# A minibinder against a GAF domain-containing protein

Our starting design is a 91-residue minibinder that lays two helices against a mostly helical patch of its target, a GAF domain-containing protein from Streptomycetaceae. Every structure and binding effect here is a computed prediction, and none is an experimental finding.

Here is the target: MDAARLIEATRHALAQCKSLPEIVAEAWQAQALVEAVGTRLAVSGPPVVRAEAVGLSEAGKRGCGSLHLPGQSTGDIRAARLSAIRDPRCVLLQLGGLLGESGVALVGVAVAAEEEGLYWQCIEAIDAADESGDRVAGILRRLALPERGGAPGD

And here is the starting binder: SSNLFMLMKLMLEVMAENGDYREVVRSGKKVRRSGDLKELFKLAMDVIREFPLSPEIRKKIIKLLKDVMKESGDDDAIDEFEEEAEEEEED

Backbone model:
């Protein structure tokens, strides 16, 4: 499945969450998509962003680690269905949006948390979402740079 | 501590209303990792001075921060904070 469809499905699911565990589960799915998109861009993306894409993949992996789901399965992993990135710029814009929405939702979980363990887990997860978002923005800036004006004649 | 937890939640709620939660998140992690209250103190005083807080919320933040600093045992930081916090408790 194309990455844009998986990201859109996750944004819709996150927007429909009614409970704290649901928000945490969708935030985990978002970071799993970060890891998968980063990995694919590092392997077969534009050469100019491959180093940053490795960093994005690693940030996604750390983000998943910060979102432990006690008593919940990660069985239906949307990122496992990723098979194509048709438009890397569009995918990264959507992924940045998802990460921003995930961070805001996790802030709501942290404010509502009645247990210190959940609070601090959310803090780690919010910071991870912010880091992944910053890395997405960095790749987008690199992709927005013009190819040099003399590229065909050099 | 439960006082740090309550302080960080209250500050997060206040700052998130203005989209500023990243600084609270980073300060909280630094305090938890190192026990160093300096950045938390600066952030809390900025919130107290610059945000349109109700008197009740302002007093609650000041009280929680005092309690957190007492639990830390950093006498120099406690003395400096108490001087500044007493000036900021005015309506």
């Amino acid at each position: 499945m194309d990455a844009a469809r998986l990201i859109e499905a996750t944004r819709h699911a996150l927007a429909q969450c009614k409970s704290l565990p649901e928000i945490v589960a969708e935030a985990w799915q978002a970071q799993a998509l970060v890891e998968a998109v980063g990995t694919r861009l590092a392997v077969s993306g534009p050469p100019v962003v491959r180093a940053e894409a490795v960093g994005l993949s690693e940030a996604g992996k750390r983000g998943c680690g910060s979102l432990h789901l006690p008593g919940q399965s990660t069985g239906d992993i949307r990122a496992a269905r990723l098979s194509a990135i048709r438009d890397p710029r569009c995918v990264l814009l959507q992924l940045g949006g998802l990460l921003g929405e995930s961070g805001v939702a996790l802030v709501g979980v942290a404010v509502a948390a009645e247990e210190e363990g959940l609070y601090w887990q959310c803090i780690e997860a919010i910071d991870a979402a912010d880091e992944s978002g910053d890395r997405v923005a960095g790749i987008l800036r690199r992709l927005a740079l013009p190819e040099r004006g003399g590229a065909p004649g050099d | 501590s439960s006082n740090l937890f309550m302080l960080m939640k209250l500050m997060l709620e206040v700052m998130a209303e203005n989209g500023d939660y990243r600084e609270v998140v980073r300060s909280g992690k630094k305090v938890r990792r190192s026990g160093d209250l300096k950045e938390l103190f600066k952030l809390a005083m900025d919130v107290i001075r610059e945000f349109p807080l109700s008197p009740e919320i302002r007093k609650k933040i000041i009280k929680l921060l005092k309690d957190v600093m007492k639990e830390s045992g950093d006498d120099d930081a406690i003395d400096e904070f108490e001087e500044e916090a007493e000036e900021e408790e005015e309506d």

On the binder's first helix, Leu4 rests on the target's Trp120, while Phe5, Met8 and Lys9 gather around its Tyr119, and Leu12 covers its Val107 and Val111. On the second helix, Tyr21 and Val25 meet hydrophobic side chains, Arg22 and Lys29 pair with acidic ones, and Arg32 lies against the target's Trp120.

Each variant is made from the best design so far, which we call the incumbent.

## Along the two helices

We begin with arginine in place of the binder's Ala16. Judged against the incumbent, this variant's predicted hold on the target is looser. Alanine, on the first helix, only grazes the target's Val107, whereas arginine packs against it. Elsewhere, the binder's Arg22 loses its salt bridge to the target's Asp134. A bulky, charged group may be a poor neighbour for valine, and we keep alanine.

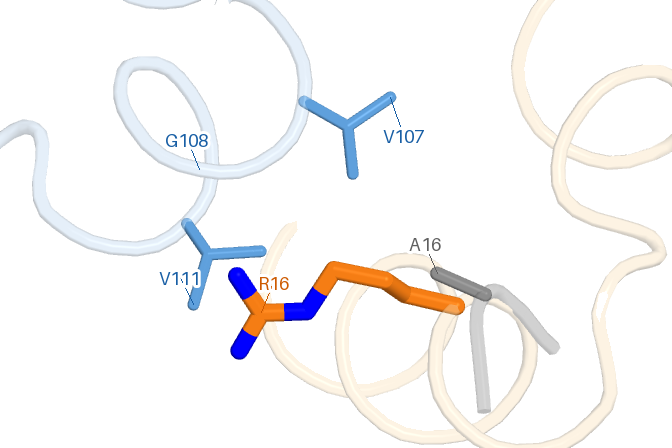
Arginine (orange) in place of Ala16 (gray), with the target's Val107, Gly108 and Val111 in blue. Dashes in these pictures mark polar contacts in a single prediction; the text goes by what most predictions agree on, which may be fewer bonds.

With tyrosine in place of Arg32, on the second helix, modelled recognition of the target is intact. Both side chains lie on the target's Trp120, so an aromatic ring can plausibly stand in for arginine's flat, charged tip. The binder's Lys9 loses its hydrogen bond to the backbone of target Val111. The incumbent stays.

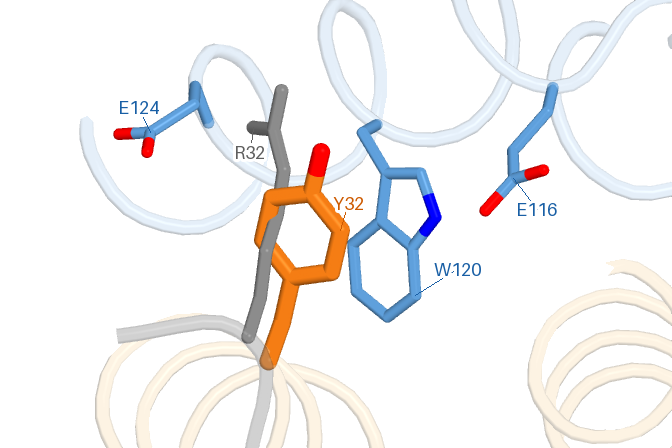
Tyrosine in place of Arg32, with the target's Glu116, Trp120 and Glu124.

Now put asparagine in place of Arg22. One would expect this variant to bind more weakly than the incumbent. Arginine packs against the target's Asp130 and forms salt bridges with it and Asp134, while asparagine hardly reaches Asp130. Reach and charge disappear together, so this variant alone cannot tell us which matters.

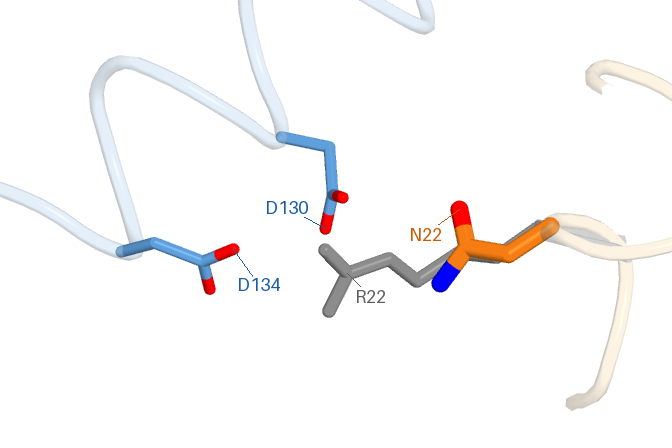
Asparagine in place of Arg22, with the target's Asp130 and Asp134.

Next come phenylalanine in place of Leu12 and glutamine in place of Arg32. The computed hold is looser than the incumbent's. Phenylalanine keeps leucine's partners and adds the target's Ala110 and Ile123, and glutamine still meets its Trp120. However, the binder's Met8 stops packing against target Tyr119. The larger ring may disturb its neighbours, but either mutation could be responsible.

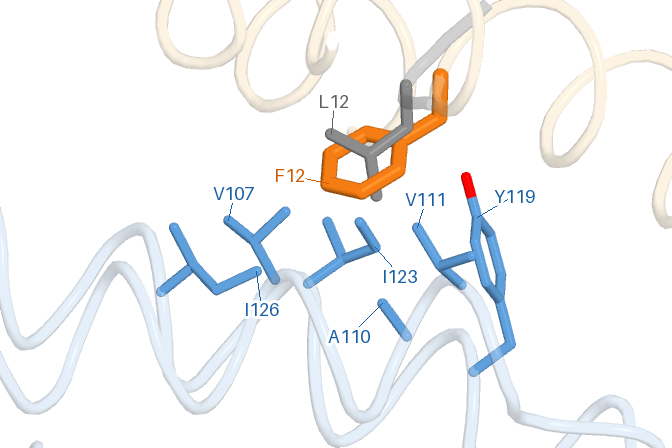
Phenylalanine in place of Leu12, among target residues including Val107, Ala110, Val111 and Ile123.

## Around the target's Tyr119 and Trp120

With histidine in place of the binder's Phe5, predicted recognition is far poorer. Phenylalanine spreads across the target's Glu115, Glu116 and Tyr119; histidine keeps the latter two and lets go of Glu115. That is a modest change in contacts for so large a penalty, which suggests that the ring's hydrophobic character matters too.

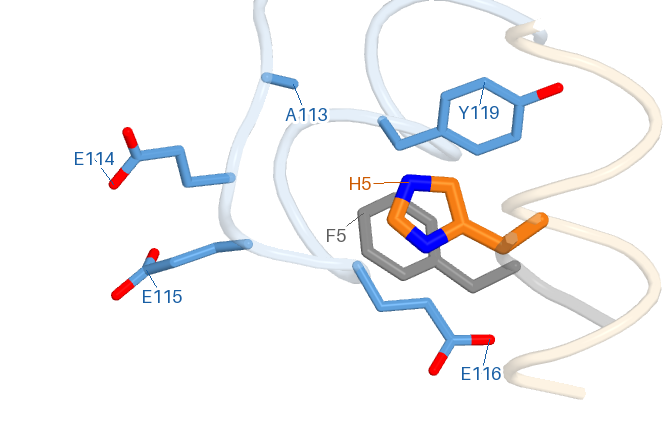
Histidine in place of Phe5, with the target's Ala113 through Glu116 and Tyr119.

Take methionine in place of Arg32, and one would expect much weaker binding than the incumbent's. Methionine sits against the target's Trp120 as arginine does, so the contacts do not explain the drop. One possibility is that this tryptophan prefers a cation or another ring against its face.

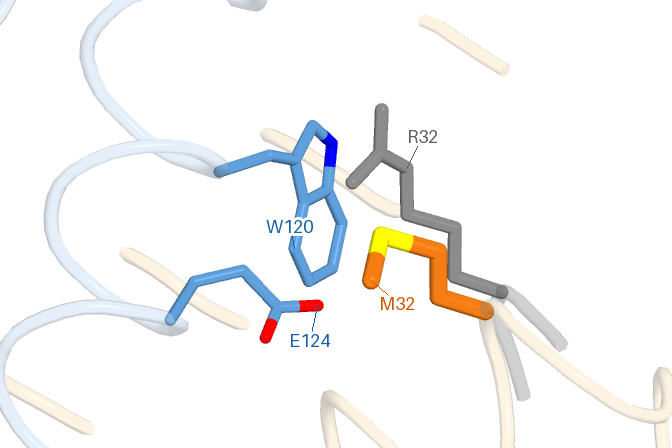
Methionine in place of Arg32, with the target's Trp120 and Glu124.

## The acidic stretch and the target's loop

Here we have arginine in place of Ser1 and tryptophan in place of Lys29. Against the incumbent, the modelled grip is looser. At the binder's tip, serine brushes the target's Glu116, and arginine finds no lasting partner. On the second helix, tryptophan retains packing with the target's Ile123 and Glu124 but gives up lysine's salt bridges to Glu124 and Asp127. Losing that charge pairing is a plausible cause, though the mutations are not tested separately.

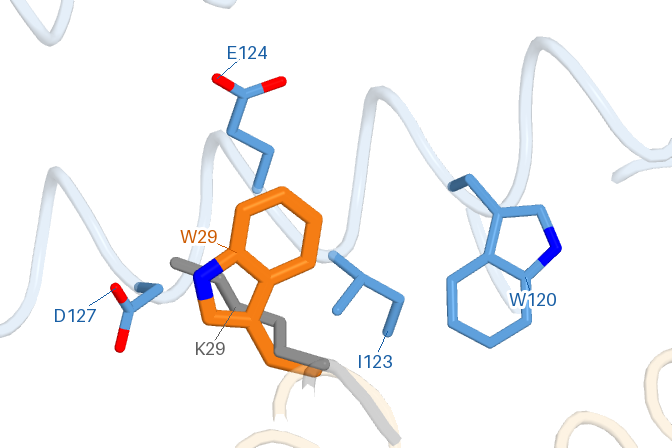
Tryptophan in place of Lys29, with the target's Trp120, Ile123, Glu124 and Asp127.

With tyrosine in place of Lys9 and lysine in place of Arg22, computed recognition is poorer. Lys9 hydrogen-bonds to the target's backbone at Val111 and Ala113. Tyrosine keeps the Val111 bond, loses the Ala113 bond and gains a backbone hydrogen bond with Tyr119. The new Lys22 pairs with target Asp130 but no longer with Asp134. Along the first helix, Leu12 leaves the target's valines for Tyr119, Glu13 leaves Val111, and Met8 picks up Ile123. This rearrangement may be costly, but we cannot assign it to one mutation.

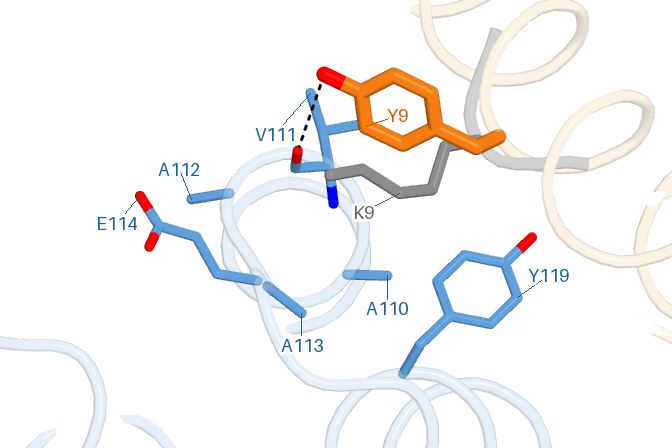
Tyrosine in place of Lys9, with the target's Ala110 through Glu114 and Tyr119.

Consider proline in place of Ser1 with glutamate in place of Asp20. One would expect this variant to bind about as tightly as the incumbent. Both positions lie in binder loops, and neither new side chain settles on the target. Serine's faint touch on target Glu116 goes, while the binder's Ser2 gains a hydrogen bond to that residue. Neither mutation is carried forward.

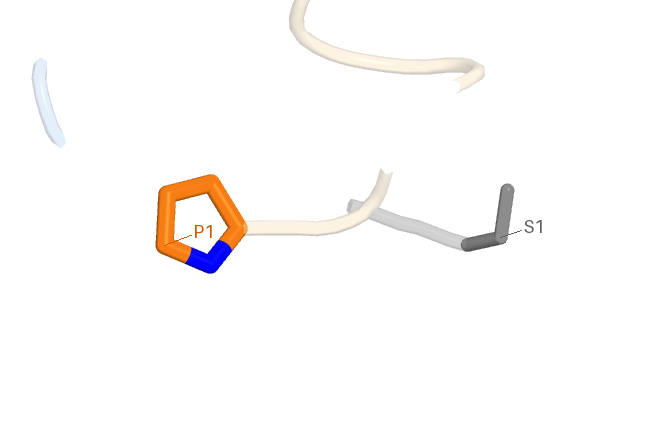
Proline in place of Ser1, with the old binder laid onto the new pose and no target residue near enough to draw.

Now we try methionine in place of Arg22. Judged against the incumbent, its predicted hold is firmer. Methionine gives up the salt bridges to the target's Asp130 and Asp134 but still packs against Asp130, and the binder's Arg26, a helical turn away, now pairs with that aspartate. Recalling asparagine, we can infer that this position benefits from a side chain long enough to pack, while a neighbour can supply the charge. This variant becomes the incumbent.

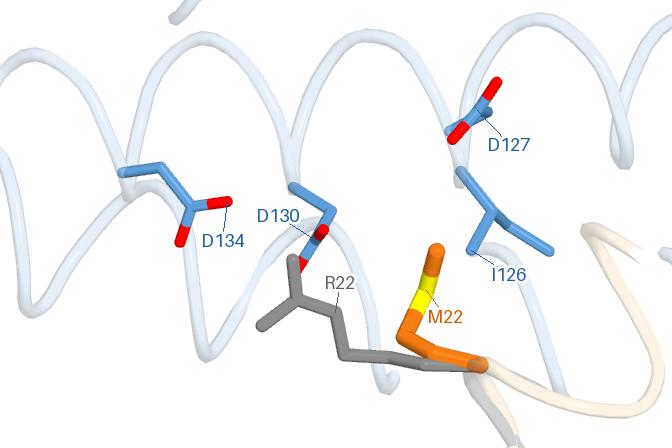
Methionine in place of Arg22, with the target's Ile126, Asp127, Asp130 and Asp134.

## The hydrophobic patch and its rim

With arginine in place of both Met8 and Tyr21, predicted recognition is far poorer. In the incumbent, Met8 packs against the target's Tyr119 and shares a backbone hydrogen bond with it, while Tyr21 covers the target's Val107 and Ile126. The variant cannot be placed reliably on the target, so its contacts are unknown. Burying charges on this largely nonpolar surface is probably unfavorable, though we cannot divide the blame.

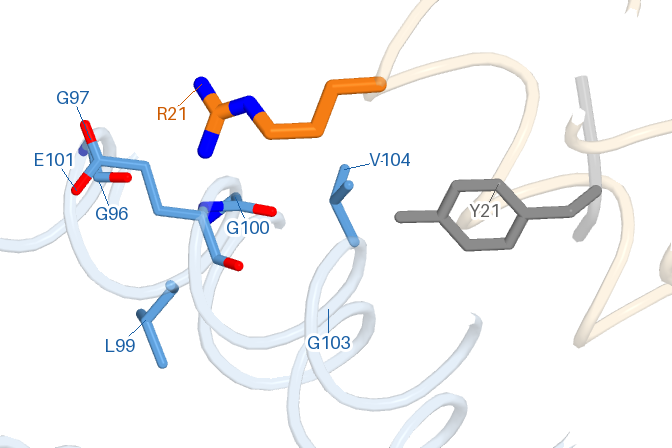
Arginine in place of Tyr21, laid onto the earlier design's pose, near target residues including Gly100, Gly103 and Val104.

Next, take valine in place of Leu4 and lysine in place of Phe5. One would expect weaker binding than the incumbent's. The shorter valine loses leucine's contact with the target's Trp120, and lysine keeps only Tyr119 among phenylalanine's partners. The binder's Met8 gains Trp120 but loses its hydrogen bond with Tyr119; its Leu12 and Val25 part from target Val111 and Asp127, respectively. Both mutations remove hydrophobic surface, and either may contribute.

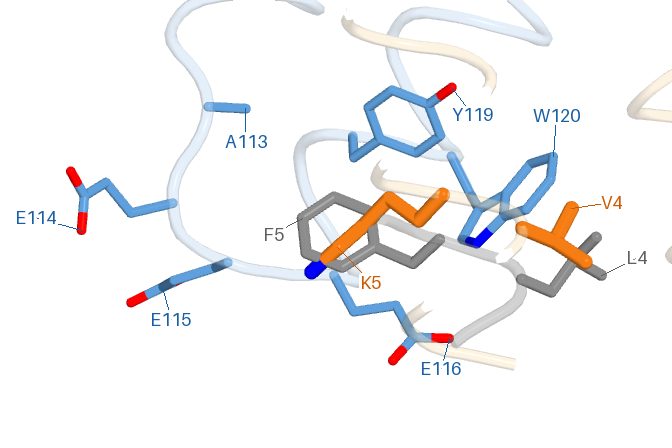
Valine in place of Leu4 and lysine in place of Phe5, with the target's Ala113 through Glu116, Tyr119 and Trp120.

With lysine in place of Arg32, modelled recognition is essentially unchanged. Lysine rests on the target's Trp120 as arginine does, which fits the idea that a cation or a ring suits this spot. The incumbent keeps its arginine.

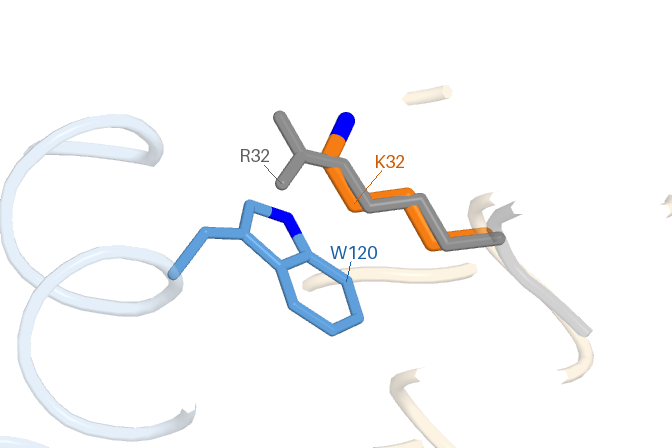
Lysine in place of Arg32, with the target's Trp120.

Leucine in place of Tyr21 gives a looser predicted hold than the incumbent's. Tyrosine spans the target's Val107 and Ile126, whereas leucine reaches only Val107, and the binder's Val25 loses touch with target Asp127. Being hydrophobic is apparently not enough here; the ring's reach seems to count. Tyrosine stays.

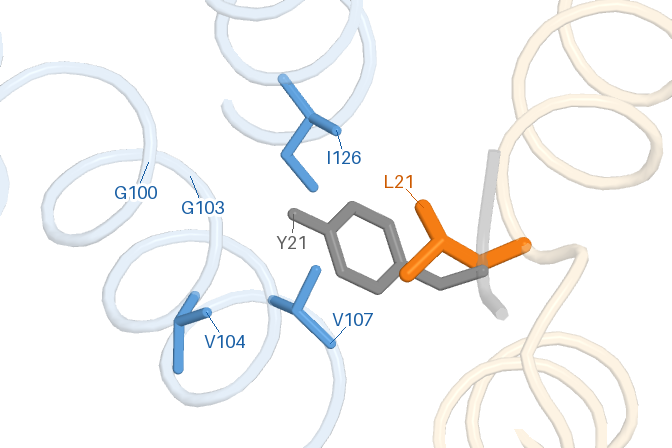
Leucine in place of Tyr21, with target residues including Val104, Val107 and Ile126.

Now put glutamine in place of both Lys9 and Gly28. One would expect this variant to bind more tightly than the incumbent. In the incumbent, Lys9 hydrogen-bonds to the target's backbone at Ala113. Gln9 bonds to it at Ala110, Val111 and Ala113, and still packs against Val111 and Tyr119. Where Gly28 scarcely meets the target's Trp120, Gln28 packs against it and hydrogen-bonds to Tyr119. The binder's Met8 also gains Trp120, while Val25 leaves target Asp127. An amide can both donate and accept hydrogen bonds, which may suit both sites, but neither mutation earns the credit alone. Both are kept.

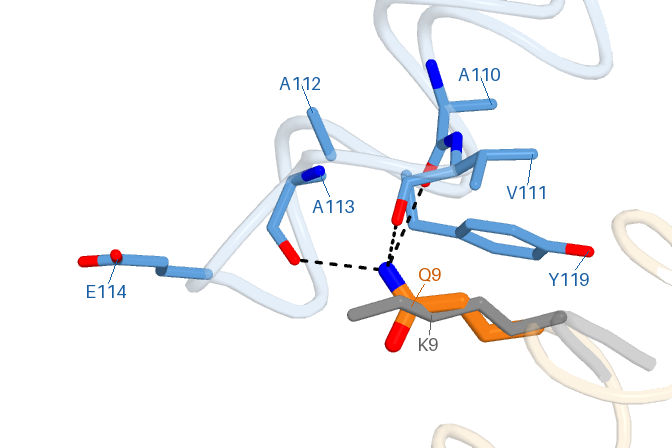
Glutamine in place of Lys9, with the target's Ala110 through Glu114 and Tyr119.

## The whole interface

The best design overall carries glutamine in place of Lys9, methionine in place of Arg22 and glutamine in place of Gly28. It is predicted to bind far better than the starting design, and its interface is modelled with confidence.

Here is its sequence: SSNLFMLMQLMLEVMAENGDYMEVVRSQKKVRRSGDLKELFKLAMDVIREFPLSPEIRKKIIKLLKDVMKESGDDDAIDEFEEEAEEEEED

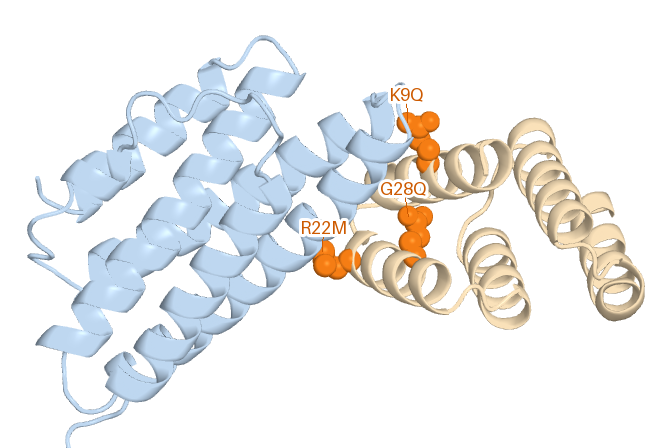
The final complex, with the target in pale blue, the binder in pale orange and the side chains that differ from the start as orange spheres.

So what does this target want? On the binder's first helix, the predictions favor phenylalanine at position 5 and methionine at 8 around the target's Tyr119, with leucine at 12 over its valines. As a pair, they favor glutamines at 9 and 28, one reaching the target's backbone and the other its Tyr119 and Trp120.

On the second helix, they favor tyrosine at 21, methionine at 22 and valine at 25 around the target's Ile126. Positive charges at 26 and 29 face its Glu124, Asp127 and Asp130, and position 32 can offer arginine, lysine or tyrosine to Trp120.

The predictions argue most strongly against histidine at 5, methionine at 32, and arginines together at 8 and 21. They also discourage arginine at 16, and side chains at 21 or 22 that fall short of their partners on the target.